The starting design was a 63-residue minibinder directed at the urease accessory protein UreF from Helicobacter pylori.

Target sequence: MDKGKSVKSTEKSVGMPPKTPKTDNNAHVDNEFLILQVNDAVFPIGSYTHSFGLETYIQQKKVTNKESALEYLKANLSSQFLYTEMLSLKLTYESALQQDLKKILGVEEVIMLSTSPMELRLANQKLGNRFIKTLQAMNELDMGEFFNAYAQKTKDPTHATSYGVFAASLGIELKKALRHYLYAQTSNMVINCVKSVPLSQNDGQKILLSLQSPFNQLIEKTLELDESHLCTASVQNDIKAMQHESLYSRLYMS

Starting design: SKEMDEMIEELNKTERELVKLRFRAVDAGYSRKVKQKVARLANSFKAEAIEIVAALKEEEAAR

A model of the two together, with the target as the first chain:
């Protein structure tokens, strides 16, 4: 007698592609609201990943007003943020669409090996693990077998890499996933500037508004890049980013 | 200057090749020692490349 009763389990275990979001298990979930929810400032993962250098620059009087805050944000977004956060999100998203778990873990390991300061490595892992665990704690959300296998196997997740796997697993469009991630992380950096520089709340909003064209350019650039750019300096493209990043590198290279 | 732009482009190309080497080492499943040595090579190159470009900019501004 064949195990014909396992055929129903086989449907779930056939490894439905991450981009088939209309499974019976998530028919009650509206991805438009879900993408807003996971990028909301109250989503319990924090926003630590790239504000670390900002506090140092404020303490050293390199960021002192709206204009210098905007220049720092542009430089950081178009350098380390682009080549680490945005690119790794894209790479794990694309790998999840191909159900290539080995590649996702490889991207995460390259980031871990490229991140010299132990404090930053641990912060990245905490944020990635918190993102994964928060999704798994939402009982009415079925992340699917591929995401669950990723969650079980990953050793060095980051917020960006796990978010890429999340978005692919639920069939959220890559460009939309990138837009929401970029805005949310930048908004958190602006909040830090408002509190720490300090800036007025209105200055924070003016900064965000003025970043819309840079945001679109960063998304298009992310879509052009491949894995050979992961965690690079892109020395030719960002002289101001090099100046700011050089201080960060000296503090944490050893 | 044209020479400086070409130097910067060659530094960027070299950095990308070192990233490819990191991926090769990870994909091949080499030991942690080998993977860490490759990553250290790439990180050191990045740090030196940043300083080379800064020095080139300073020299050209002085001309």
């Amino acid at each position: 007698m064949d195990k014909g009763k396992s055929v129903k389990s086989t449907e779930k275990s056939v490894g439905m592609p991450p981009k088939t979001p209309k499974t019976d298990n998530n028919a009650h979930v509206d991805n438009e609201f879900l993408i807003l929810q996971v990028n909301d400032a109250v989503f319990p993962i924090g926003s630590y990943t790239h504000s670390f250098g900002l506090e140092t620059y404020i303490q050293q009087k390199k960021v002192t007003n709206k204009e210098s805050a905007l220049e720092y944000l542009k430089a950081n977004l178009s350098s380390q943020f682009l080549y680490t956060e945005m690119l790794s999100l894209k790479l794990t998203y694309e790998s999840a669409l191909q159900q290539d778990l080995k590649k996702i873990l490889g991207v995460e390991e390259v980031i871990m090996l490229s991140t010299s300061p132990m404090e930053l490595r641990l912060a990245n892992q905490k944020l990635g693990n918190r993102f994964i665990k928060t999704l798994q704690a939402m009982n009415e959300l079925d992340m699917g077998e591929f995401f669950n296998a990723y969650a079980q196997k990953t050793k060095d997740p980051t917020h960006a890499t796990s978010y890429g796997v999340f978005a692919a697993s639920l069939g959220i469009e890559l460009k939309k996933a990138l837009r929401h991630y970029l805005y949310a992380q930048t908004s958190n950096m602006v909040i830090n500037c408002v509190k720490s520089v300090p800036l007025s709340q209105n200055d924070g909003q003016k900064i965000l508004l003025s970043l819309q064209s840079p945001f679109n350019q960063l998304i298009e650039k992310t879509l052009e890049l491949d894995e050979s750019h992961l965690c690079t300096a892109s020395v030719q493209n960002d002289i101001k980013a090099m100046q700011h990043e050089s201080l960060y590198s000296r503090l944490y290279m050893s | 200057s044209k020479e400086m732009d070409e130097m910067i482009e060659e530094l960027n190309k070299t950095e990308r090749e070192l990233v490819k080497l990191r991926f090769r080492a990870v994909d091949a499943g080499y030991s942690r020692k080998v993977k860490q040595k490759v990553a250290r090579l790439a990180n050191s190159f990045k740090a030196e490349a940043i300083e080379i470009v800064a020095a080139l900019k300073e020299e050209e501004a002085a001309r």

The structures and binding outcomes described here were all computed, and none was measured. Two binder helices lay across a site formed mainly by target residues K102 to S114 and E227 to V235. On the first helix, N12 and E15 hydrogen-bonded to the target backbone, F23 rested among the target's V107, V110, E227 and L230, and D27 formed a salt bridge with its K103. On the second, K35 paired with target E109 and A39 lay against target L113. Each variant carried one replacement and was compared with the working design, the best obtained up to that point.

With D27S, predicted binding went down. The aspartate had paired with target K103 and made a backbone hydrogen bond to K102, whereas the serine variant could not be placed reliably on the target. Serine is short and uncharged, so losing the salt bridge may have loosened this end of the helix.

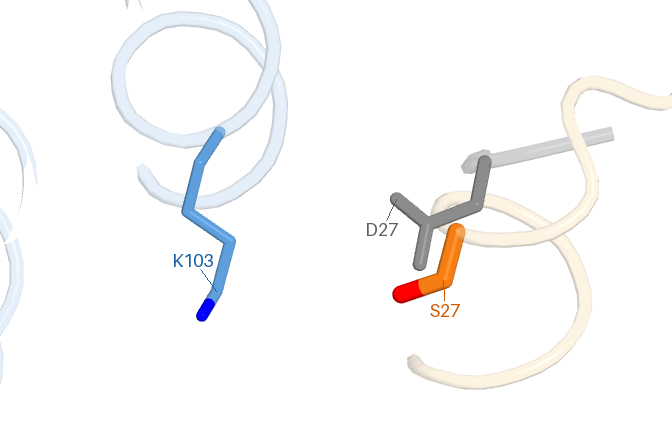
D27S beside target K103, with the old side chain in gray, the new one in orange and the target in blue. Throughout, dashed lines are the polar contacts of just the one model drawn; the text follows the consensus of the predictions, so the two can differ.

F23M appeared to leave predicted affinity lower. Methionine kept the ring's contacts with target V110 and E227 but lost V107 and L230, and binder R16 parted from target S228 and H229. A flexible chain probably filled this largely nonpolar patch less well than a flat ring.

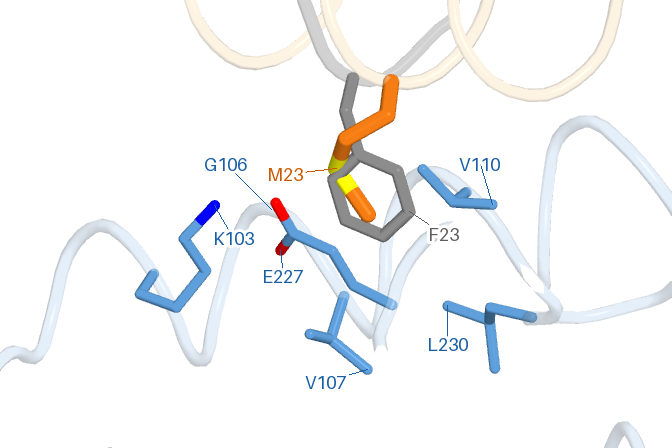
F23M among target V107, V110, E227 and L230.

The A39L form was modelled to grip the target less tightly. Alanine had sat directly against target L113, and with leucine no dependable pose emerged. The space there may have admitted little more than a methyl group.

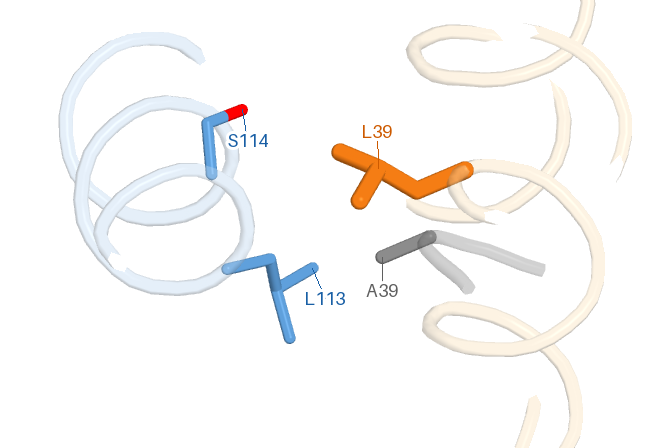
A39L with target L113 and S114.

In the E51Y variant, predicted recognition of the target was better. The glutamate, on the second helix, had only grazed target R250, and the tyrosine made no lasting contact at all. Binder R22 gained a hydrogen bond to the backbone of target V110, but the contacts did not show how the replacement helped. E51Y entered the working design.

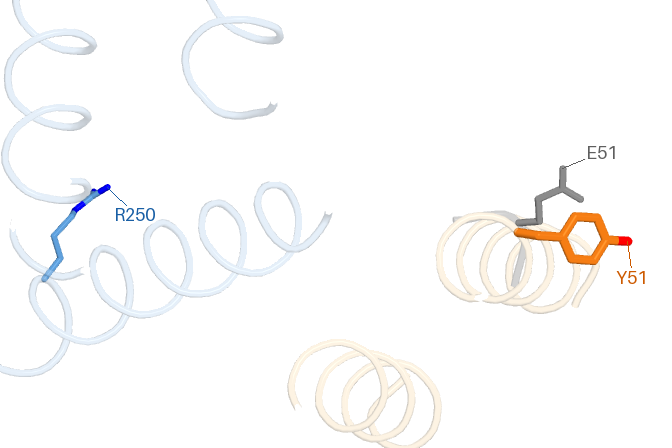
E51Y near target R250.

When the binder carried D27Y, its computed affinity fell. Tyrosine leaned on target K103 without the salt bridge or the backbone bond to K102, and binder R22 lost its bond to V110. As with serine, giving up an engaged charge pair was a plausible cause, and the aspartate stayed.

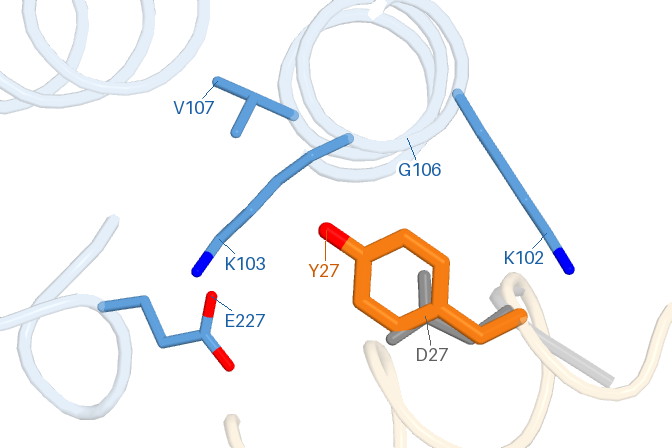
D27Y with target K102, K103 and E227, the old binder laid onto the new pose.

E9Q left the design a far weaker binder in the predictions. Neither residue held any steady contact with the target from this position on the first helix. Elsewhere, binder E15, R22 and K46 lost hydrogen bonds to the target backbone, although new contacts formed, including a salt bridge from K46 to target D238. Why removing this charge should have rearranged the interface remained unclear.

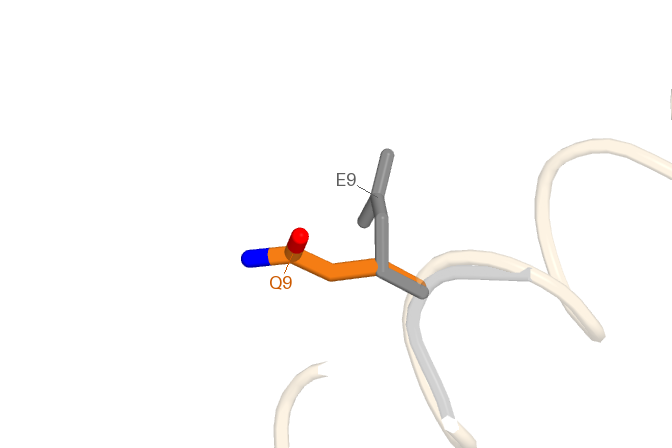
E9Q, with the old binder laid onto the new pose and no target residue close enough to draw.

Under R22H, expected binding went down. Arginine had reached from the first helix to hydrogen-bond with target S114 and the backbone of V110 and L113. The shorter histidine bonded instead to the backbone of G106 and touched V110. The pose shifted, and the loss of binder D27's links to K102 and K103, and of E15's bond to A233, may have added to the cost.

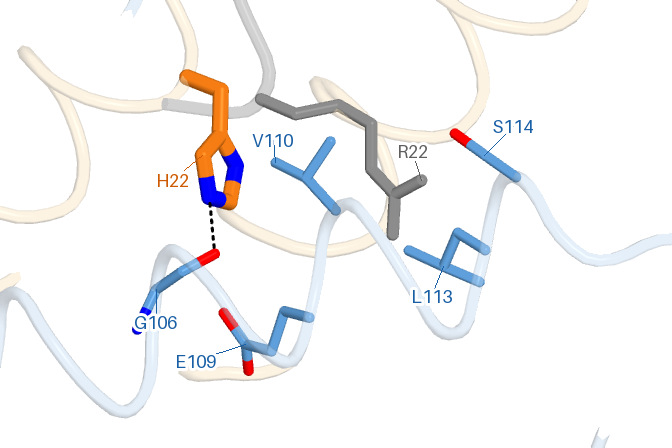
R22H with target G106, V110, L113 and S114.

F23Y seemed to leave modelled affinity much lower. Phenylalanine had nestled against target V107, V110, E227 and L230, but the tyrosine variant yielded no trustworthy pose. The added hydroxyl may have been too bulky or too polar for this patch. Together with the methionine result, this suggested a close requirement for both shape and nonpolar character.

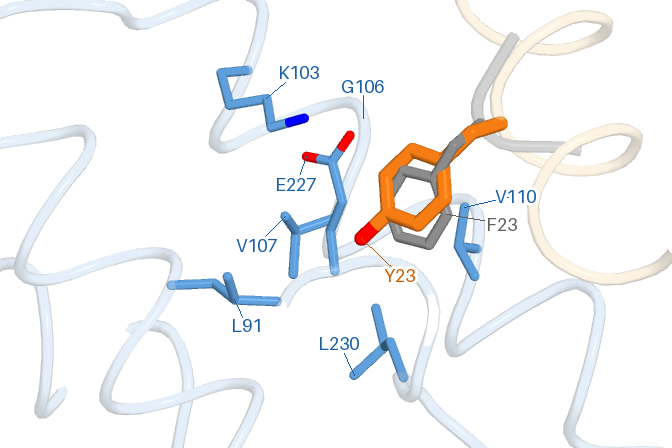
F23Y among target V107, V110, E227 and L230.

The N12I form was predicted to hold the target far less tightly. In the working design, asparagine lay against target S234; isoleucine met V235 and Q236 instead, while binder E15 and R22 lost their bonds to the backbone of A233 and V110. A branched side chain unable to hydrogen-bond probably suited the exposed backbone of this target loop poorly.

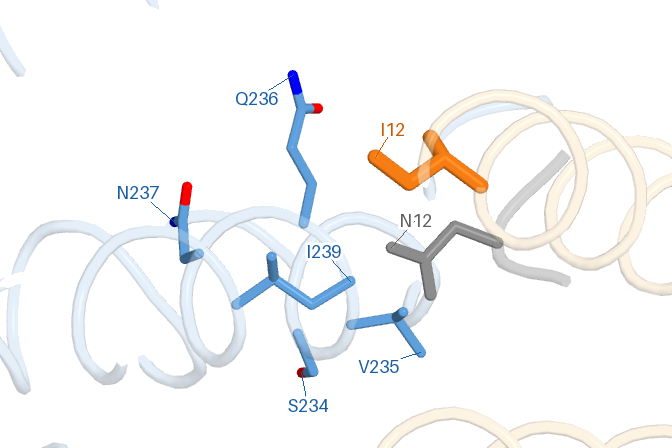
N12I with target S234, V235 and Q236.

In the A49L variant, computed recognition improved. Alanine had made no consistent contact from the second helix, and leucine just brushed target A233. The larger side chain may have filled space at the edge of the interface or steadied the binder, although so light a contact explained little. A49L was carried forward alongside E51Y.

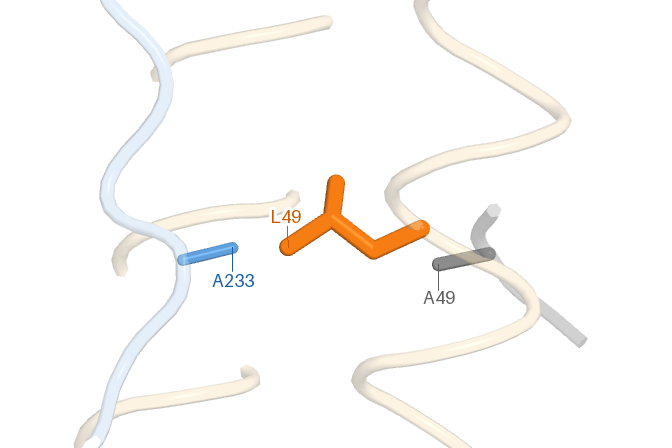
A49L near target A233.

When this updated design carried D27Y, its predicted affinity held roughly steady. Here the aspartate had only skimmed target K102 and K103, so there was presumably less to lose than before. Tyrosine again rested on K103, and binder R22 gained contact with V110. With no clear advantage, the replacement was not kept.

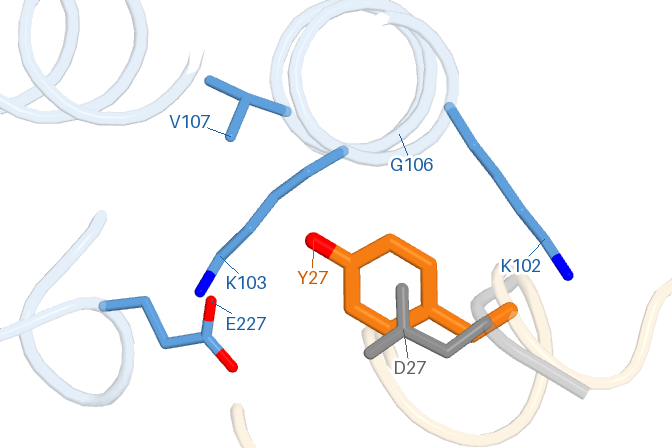
D27Y with target K102, K103 and E227.

V19L made the design a much weaker predicted binder. Valine, in the middle of the first helix, had fitted against target S228. Leucine made only glancing contact with S228, L230, C231 and T232, and a new hydrogen bond from binder E15 to T232 did not compensate. The longer side chain may have kept the helix from settling against the loop.

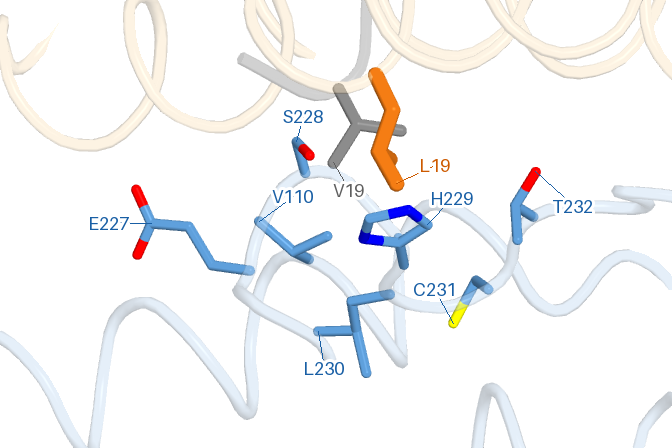
V19L with target S228, L230, C231 and T232.

With K35P, modelled binding dropped sharply. Lysine had lain along target E109 and formed a salt bridge with it, whereas proline scarcely reached E109 or L113. Proline also lacks the backbone amide hydrogen used in helical bonding, so the lost charge and a disturbed second helix could both have contributed.

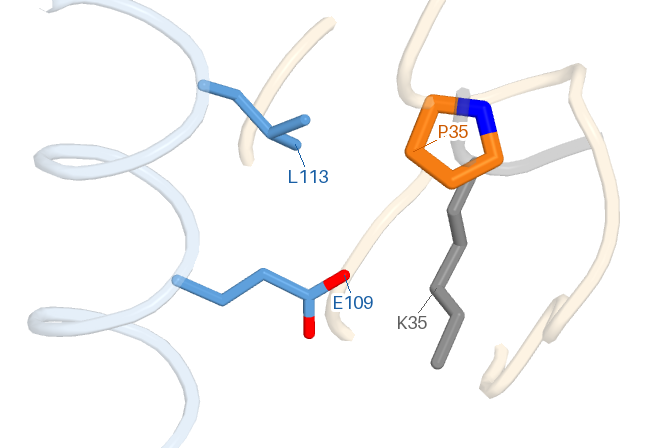
K35P with target E109 and L113.

R22H, now in the design containing A49L, appeared to leave predicted affinity about where it was. Histidine again bonded to the backbone of target G106 and touched V110, and the pose again shifted, moving binder V26 from G106 and E109 to K102. This time arginine had offered only its bond to S114, which may explain the smaller penalty. The working design was unchanged.

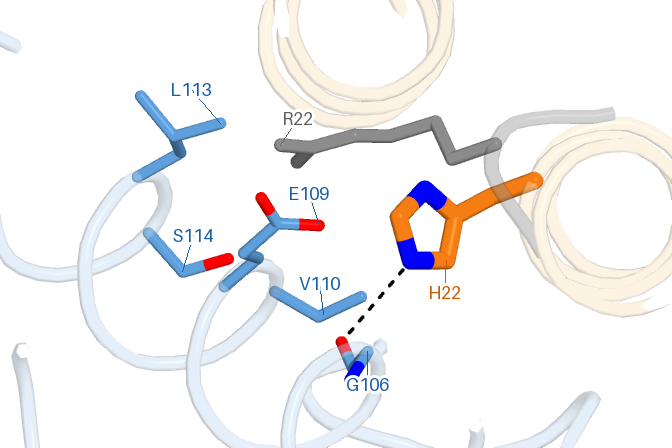
R22H with target G106, E109, V110 and S114.

The I50V form was computed to grip the target about as tightly. Isoleucine, on the second helix, had touched target A233 and Y252, while valine touched Y248 instead. One nonpolar contact apparently served about as well as another, and isoleucine was retained.

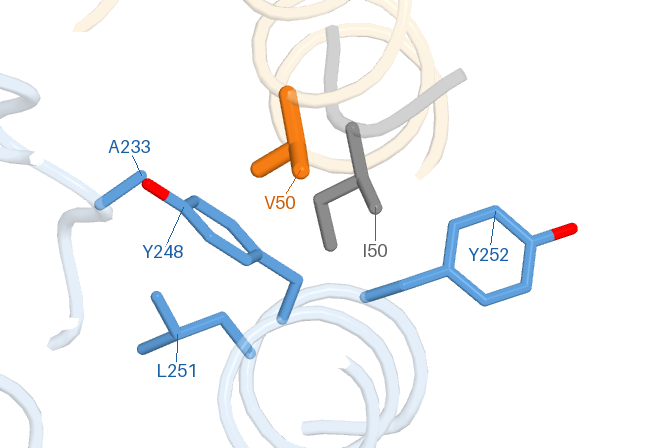
I50V with target A233, Y248 and Y252.

In the R22M variant, predicted recognition was better. Methionine gave up the hydrogen bond to target S114 and settled against V110. An uncharged, flexible side chain may have suited this nonpolar surface better than arginine. Histidine had also touched V110 without benefit, but with a shift in pose, so the manner of the fit probably mattered. R22M was adopted.

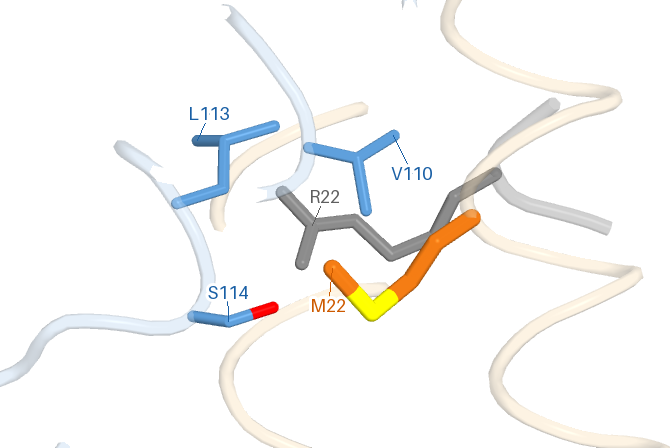
R22M with target V110, L113 and S114.

The best design overall combined E51Y, A49L and R22M. It was predicted to bind far better than the starting design, and its interface was modelled with confidence.

Final design: SKEMDEMIEELNKTERELVKLMFRAVDAGYSRKVKQKVARLANSFKAELIYIVAALKEEEAAR

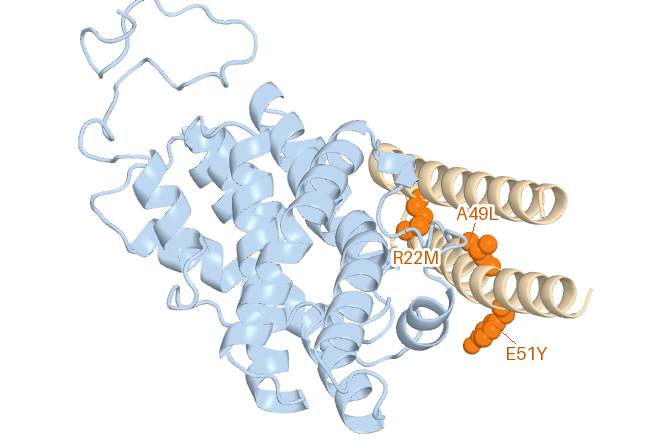
The final complex, with the target in pale blue, the binder in pale orange and the side chains that differ from the start as orange spheres.

Taken together, the predictions favored a binder that covered the nonpolar surface around target V107, V110 and L113 with closely fitting side chains: phenylalanine at binder position 23, methionine at 22 and a small alanine at 39. Charge pairs flanked this patch, with binder K35 meeting target E109 and binder D27 meeting target K103, although the value of D27 depended on the surrounding design. Along the target stretch from S228 to V235, the favored arrangement had a compact valine at binder position 19, with N12, E15 and K46 hydrogen-bonding to the target backbone. At the margins, L49 and Y51 helped and E9 was worth keeping, for reasons the contacts left open, while position 50 accepted isoleucine or valine.

The predictions disfavored leucine at binder positions 19 and 39, methionine or tyrosine at 23, isoleucine at 12, serine at 27, glutamine at 9 and proline at 35. Histidine at 22 and tyrosine at 27 were at best neutral.